Q: The target is bacteriohemerythrin from Clostridium puniceum: MDFEKSIDKLDILIEKIVNHFDTEEEFLANMEYKDYDKHSKIHKNLIGKMFQLKQCYQNRELNPSAFFSFLADDVIIEHLINEDIQFFNLFSKS

The starting design is an 89-residue minibinder: SEEALRELIEKMKEILDNLDDPDDKEKLFKIVEEFREIAKILKEIMKELKKNGDIDARSAFSERFIQEFIRILEDEGIIERIEEIRRRQ

Predicted structure:
């Protein structure tokens, strides 16, 4: 059933996102990023929200469009693309 | 936005060109690969939701943004540059 397959893919997606946050934190720690603690706290908050919304989605208590808007807009676009570019700017300076 | 994506890609290229430490290059490569994997999985999920009629116009815009992100990563040669760096190691 397409809904059950979407749950399986969500589990994989969330695992990849959590692993990516760990990779970022290792990189930022090695580079001594000045806002490391702020960045790490944002990661923890996003992870908590992802699992909360996943639980609601699994219980059919959350509109799929609302959940994927959170993942695409808040996790991918806002954090991975817009927020992460800020630390890349610090490392690309000459 | 598309401008933000282009800026991200240009910064990644600049960092790869200027980093001397192979371990730092490998970590940046891993970050880029993880971005691409995450975007591809999200795109697949959004396609399945569209088949079921479960996606609205806002999510469709987000899907197009993710598709453009994947396309720009692949077309700008950053993956190829990372693979070339790995071959030298």
């Amino acid at each position: 059933m397409d809904f059950e397959k979407s749950i399986d893919k969500l589990d994989i997606l969330i695992e990849k996102i959590v692993n990516h946050f760990d990779t970022e934190e290792e990189f930022l720690a090695n580079m001594e990023y000045k806002d490391y603690d702020k960045h790490s706290k944002i990661h923890k908050n996003l992870i908590g929200k992802m699992f909360q919304l996943k639980q609601c989605y699994q219980n059919r208590e959350l509109n799929p469009s609302a959940f994927f808007s959170f993942l695409a807009d808040d996790v991918i676009i806002e954090h991975l693309i817009n927020e992460d570019i800020q630390f890349f700017n610090l490392f690309s300076k000459s | 936005s598309e401008e933000a994506l282009r800026e991200l890609i240009e910064k990644m290229k600049e960092i790869l060109d200027n980093l001397d430490d192979p371990d730092d290059k490998e970590k940046l490569f891993k970050i880029v690969e993880e971005f691409r994997e995450i975007a591809k999985i999200l795109k697949e999920i959004m396609k399945e939701l569209k088949k079921n009629g479960d996606i609205d116009a806002r999510s469709a815009f987000s899907e197009r943004f993710i598709q453009e992100f994947i396309r720009i990563l692949e077309d700008e040669g950053i993956i190829e540059r990372i693979e070339e760096i790995r071959r030298r190691q």

How does it sit?

A: The binder's helix 2 runs along target residues including K16, H20, F27 and F68. Helix 1 covers the target's F88 and F91, and helix 3 meets its D73 and I77. All structures and binding changes here are computed, not measured. Each design builds on the best so far, called the template.

Q: Can I order I15M without worrying about losing binding?

A: Yes, binding is predicted to hold steady. In helix 1, methionine keeps the target's F88 and F91 and trades S92 for F27 and F87. The wider reach brings no clear benefit, so the template stays.

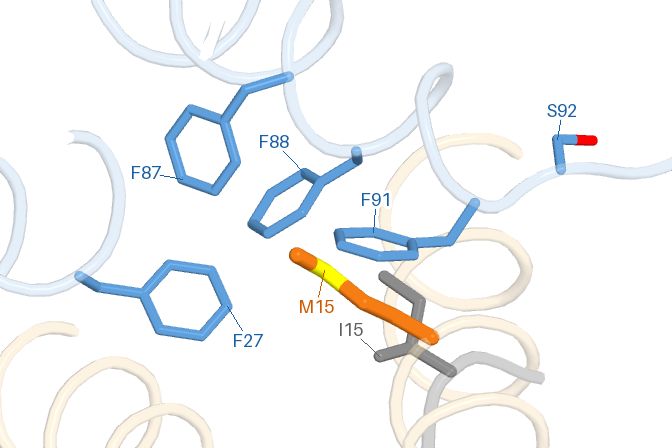
I15M, with the old side chain gray, the new one orange, and target residues including F27, F88 and F91 blue. Dashes in these pictures mark polar contacts in a single prediction; a bond that most other predictions lack is treated as absent in the text.

Q: In short, what is the expected effect of L8F?

A: Little effect on binding is expected. The larger helix 1 side chain keeps the target's I85 and F88 and adds I81, while binder E44 loses its salt bridge to target K9.

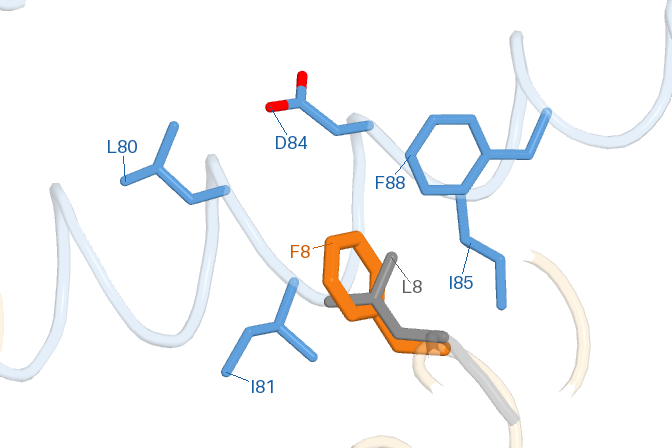
L8F beside target I81, I85 and F88.

Q: How does binding shift, if at all, with I38T?

A: The prediction shifts downward. In helix 2, isoleucine rests against the target's K16, I17, H20 and I76; threonine keeps only I17 and picks up L13. A smaller, polar side chain probably fills this site less well.

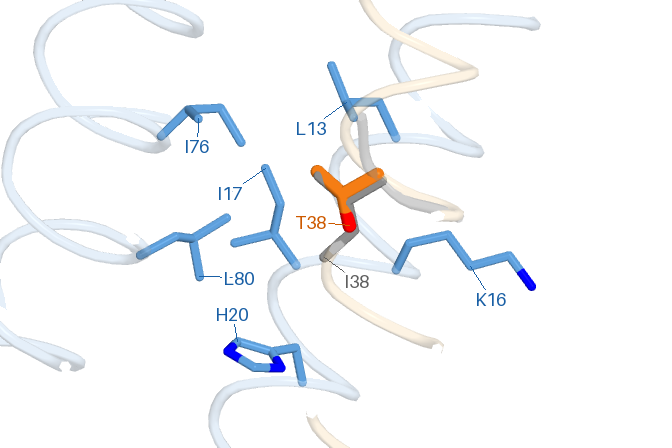
I38T among target L13, K16, I17, H20 and I76.

Q: Does I15F damage the interface?

A: No, predicted binding holds. The ring keeps the target's F88 and F91, leaves S92, and reaches F27, F87 and L90. As with methionine, touching more of this patch is not enough to replace the template.

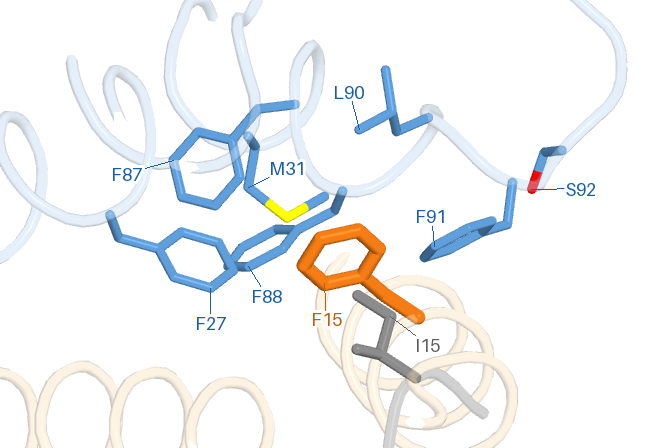
I15F beside target F27, F87, F88, L90 and F91.

Q: Can I order L28Q without losing binding?

A: No, binding is predicted to drop. This helix 2 leucine lies against the target's F88. Glutamine keeps that contact and adds F27, but its polar amide probably suits these aromatic neighbours poorly. Binder L8 also loses target F88.

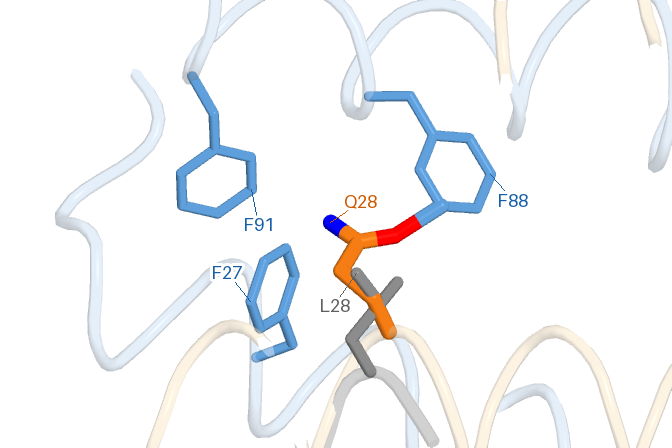
L28Q near target F27, F88 and F91.

Q: What effect should I expect from I15L?

A: It is expected to enhance binding, and this design becomes the template. Leucine keeps the target's F88 and F91 and exchanges S92 for F27. Methionine and phenylalanine also reach F27, so the advantage may lie in leucine's shape.

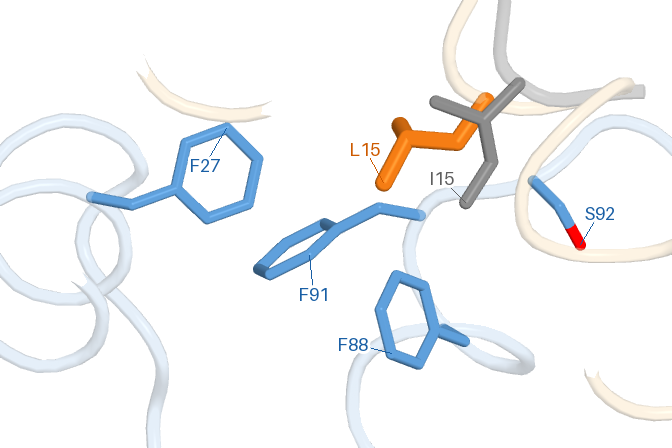
I15L beside target F27, F88, F91 and S92.

Q: Does binding shift with L5R?

A: It shifts downward in the model. The helix 1 leucine only grazes target L80, and arginine only grazes I81. These faint contacts do not explain the drop, though a charge may be unwelcome beside nonpolar residues.

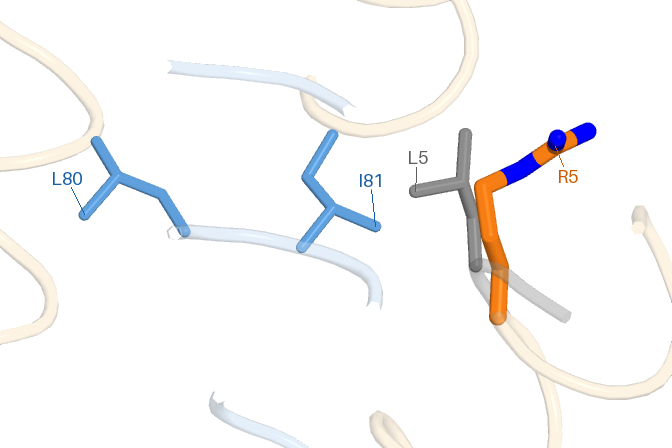
L5R near target L80 and I81.

Q: Does E14S/L15D/I41N harm the interface?

A: Yes, predicted binding suffers. Binder position 14 makes little contact either way. Aspartate at 15 loses target F27 and puts a charge beside F88 and F91, while asparagine at 41, in helix 2, keeps target K16 but loses L13. Lost hydrophobic packing is a plausible cause, but no single swap can be blamed.

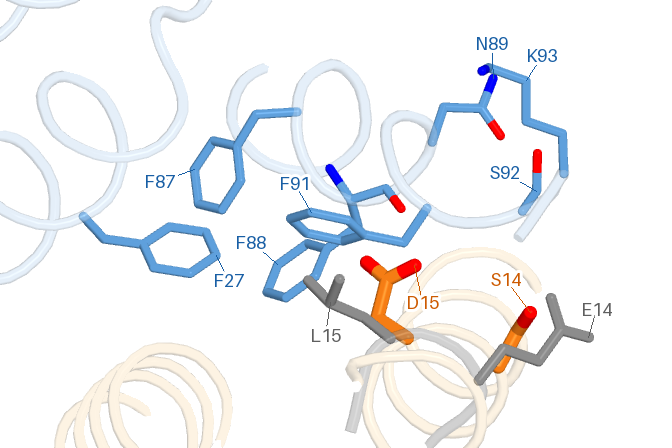
L15D and E14S near target F27, F88, F91 and S92.

Q: Could I order S62K and keep binding intact?

A: No, a drop is predicted. In helix 3, serine hydrogen-bonds to target D73. Lysine forms a salt bridge there, touches A72 and hydrogen-bonds to S69. Losses elsewhere, including binder I38's contact with target I76, may outweigh those gains.

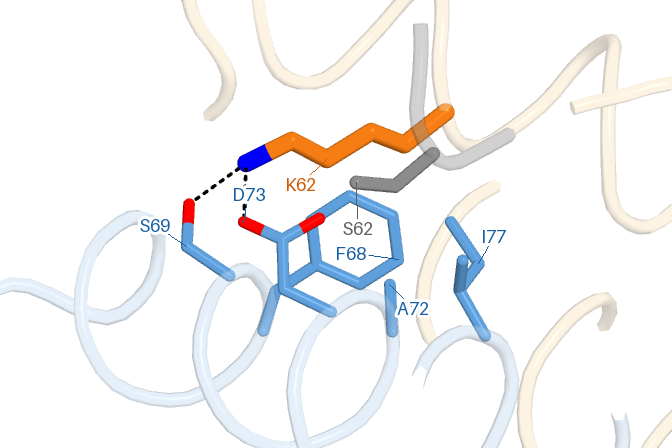
S62K beside target S69, A72 and D73.

Q: Briefly, what should E14A/K27M/L42V do?

A: It is expected to diminish binding. Binder position 14 stays at the fringe. In helix 2, position 27 still meets target E26 and F27, and position 42 still meets target L13, A72 and I76. The contacts leave this drop unexplained.

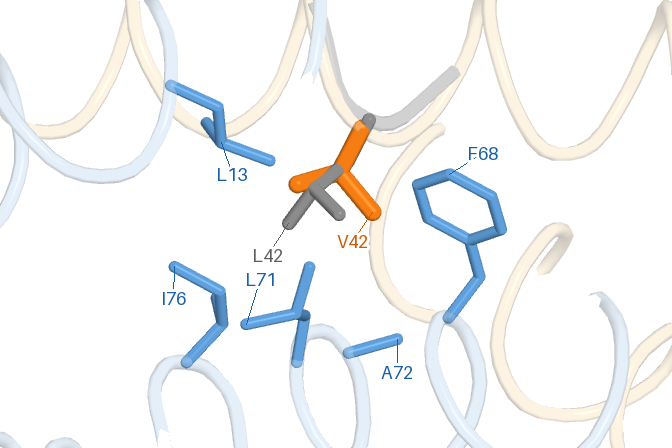
L42V among target L13, A72 and I76.

Q: Which way does binding move, if at all, with L49W?

A: Predicted binding hardly moves, and the template stays. Tryptophan in helix 2 keeps the target's P64 and F68, adds L10 and F67, and hydrogen-bonds to Y57. Binder I31 and I41 lose target T23 and K16, respectively, which may offset that.

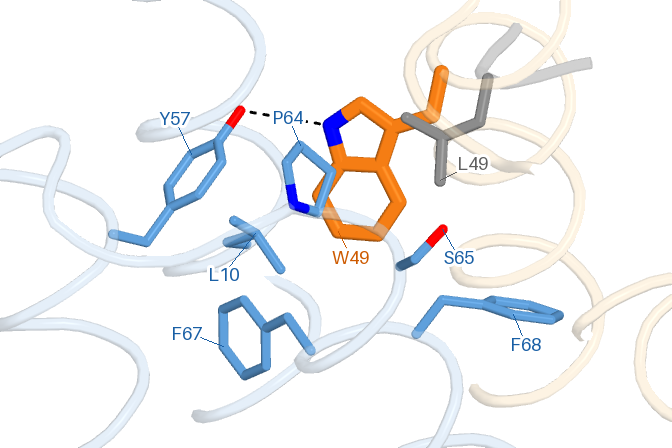
L49W beside target Y57, P64, F67 and F68.

Q: Does K11E/D24V/E34Q damage the interface?

A: No, it is predicted to benefit binding, and all three swaps enter the template. Glutamate at 11, in helix 1, keeps target F88 and N89, adds S92, and hydrogen-bonds to N89's side chain and backbone. In helix 2, valine at 24 replaces a hydrogen bond to target N30 with packing against F27, N30 and M31. Glutamine at 34 retains hydrogen bonds to target H20 and T23 but loses the one to N19. The new hydrogen bonds and nonpolar packing could both help, but their effects cannot be separated.

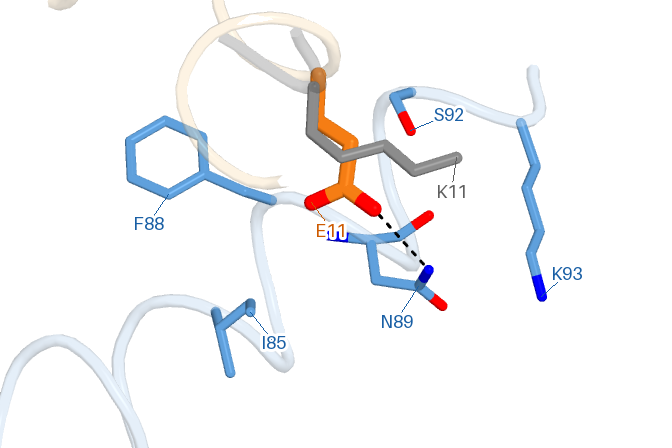
K11E beside target F88, N89 and S92.

Q: Can I order L5F/F35L/I82L without giving up binding?

A: No, binding is expected to fall. Phenylalanine at 5 turns a glancing contact into packing against target I77 and I81. Leucine at 35, in helix 2, keeps target H20 and L80 but loses F88. Position 82, in helix 4, has no lasting contact either way. Losing the ring at 35 may matter, though that swap is not isolated.

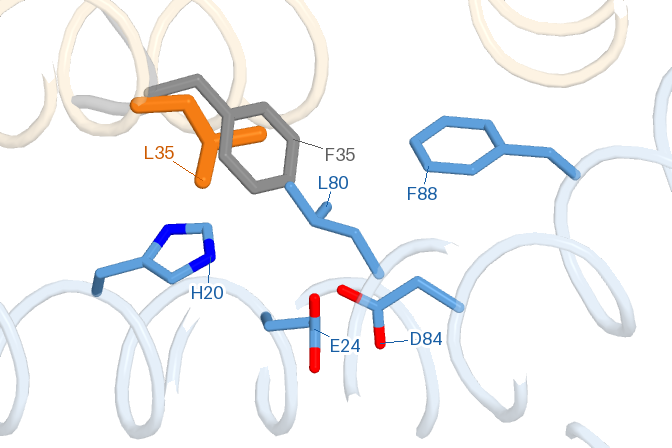
F35L among target H20, L80 and F88.

Q: What is the expected effect of E7D/M12Q/K27R?

A: It is expected to diminish binding sharply. In helix 1, position 7 loses a faint contact with target N89, and glutamine at 12 adds target I85 but puts a polar group where methionine covers F88. Arginine at 27 keeps target F27 but loses the salt bridge to E26. Binder L8 and E11 also leave target F88, so disruption around that ring may contribute.

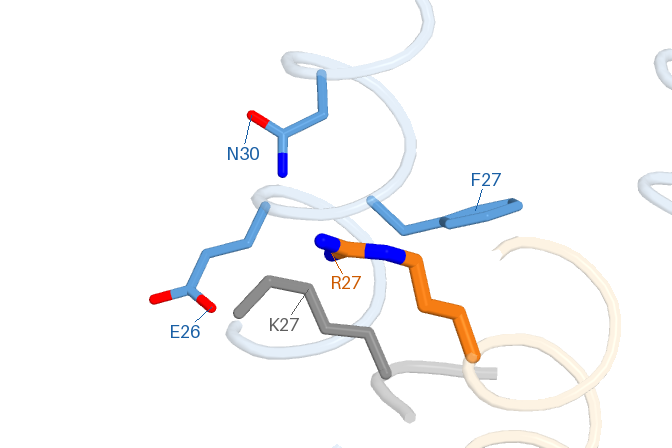
K27R beside target E26, F27 and N30.

Q: How does binding shift with E48I?

A: It shows no clear shift in the model. This helix 2 position moves from target M1 to D2, K5 and S6, a polar stretch that probably offers isoleucine little.

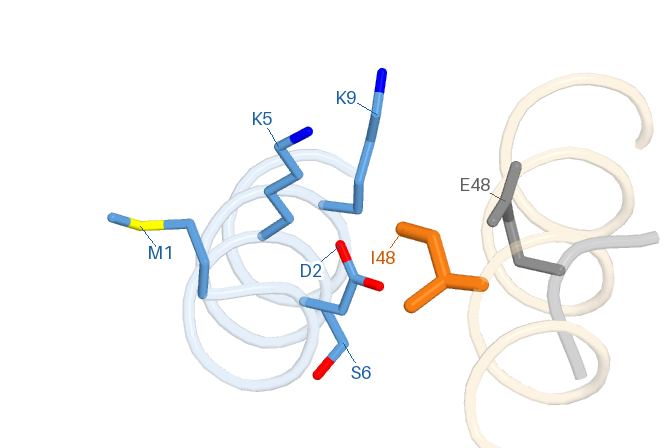
E48I near target M1, D2, K5 and S6.

Q: Does S62V hurt the interface?

A: No, binding is predicted to hold, and the template is unchanged. In this template, serine only brushes the target's A72, D73 and I77, whereas valine settles against F68, A72 and D73. Binder D54 and S59 lose hydrogen bonds to target S65, possibly cancelling any gain.

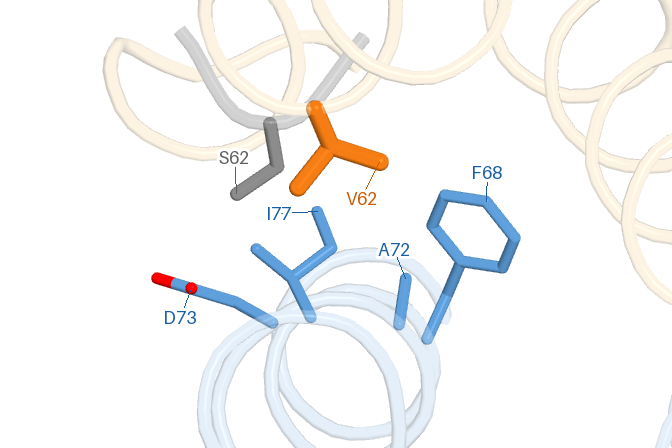
S62V beside target F68, A72 and D73.

Q: Can I order N18K without worrying about binding?

A: Yes, binding is predicted to improve, and the swap joins the template. The helix 1 asparagine makes no lasting contact, whereas lysine hydrogen-bonds to the backbone of target F91, S92 and S94. Its length probably lets its amino group reach exposed carbonyls where the target's helix ends.

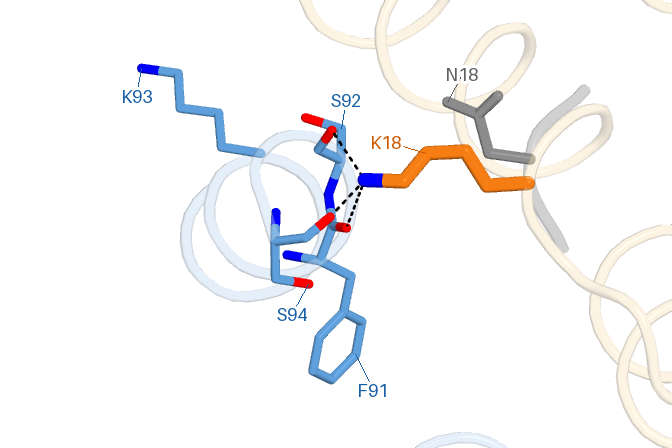
N18K beside target F91, S92 and S94.

Q: Which design comes out best overall?

A: The one carrying K11E/I15L/N18K/D24V/E34Q. It is predicted to bind far better than the start, and its interface is modelled with confidence.

Its sequence is: SEEALRELIEEMKELLDKLDDPDVKEKLFKIVEQFREIAKILKEIMKELKKNGDIDARSAFSERFIQEFIRILEDEGIIERIEEIRRRQ

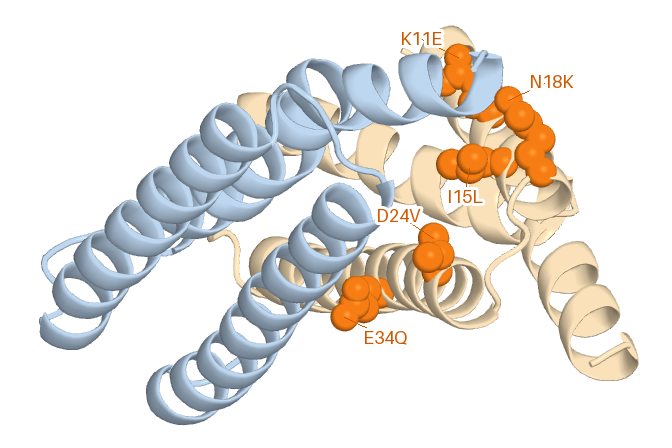
The final complex, with the target pale blue, the binder pale orange, and side chains that differ from the start as orange spheres.

Q: What does this target want from a binder?

A: The predictions favor nonpolar cover for the target's F27, F88 and F91, supplied by binder L8, M12, L15, V24 and L28. Leucine does best of the residues tried at 15. Binder F35, I38, I41 and L42 continue that hydrophobic face along helix 2.

Around it, they favor polar side chains that reach a partner, most clearly binder K18 at the target's terminal backbone. Binder E11 with target N89, Q34 with target H20 and T23, and K27 with target E26 fit this pattern, though their evidence, like V24's, comes from combined swaps.

They disfavor polar replacements at binder positions 28 and 38, arginine at 5 and lysine at 62. Aromatic bulk at 8, 15 or 49 reaches more of the target without improving predicted binding.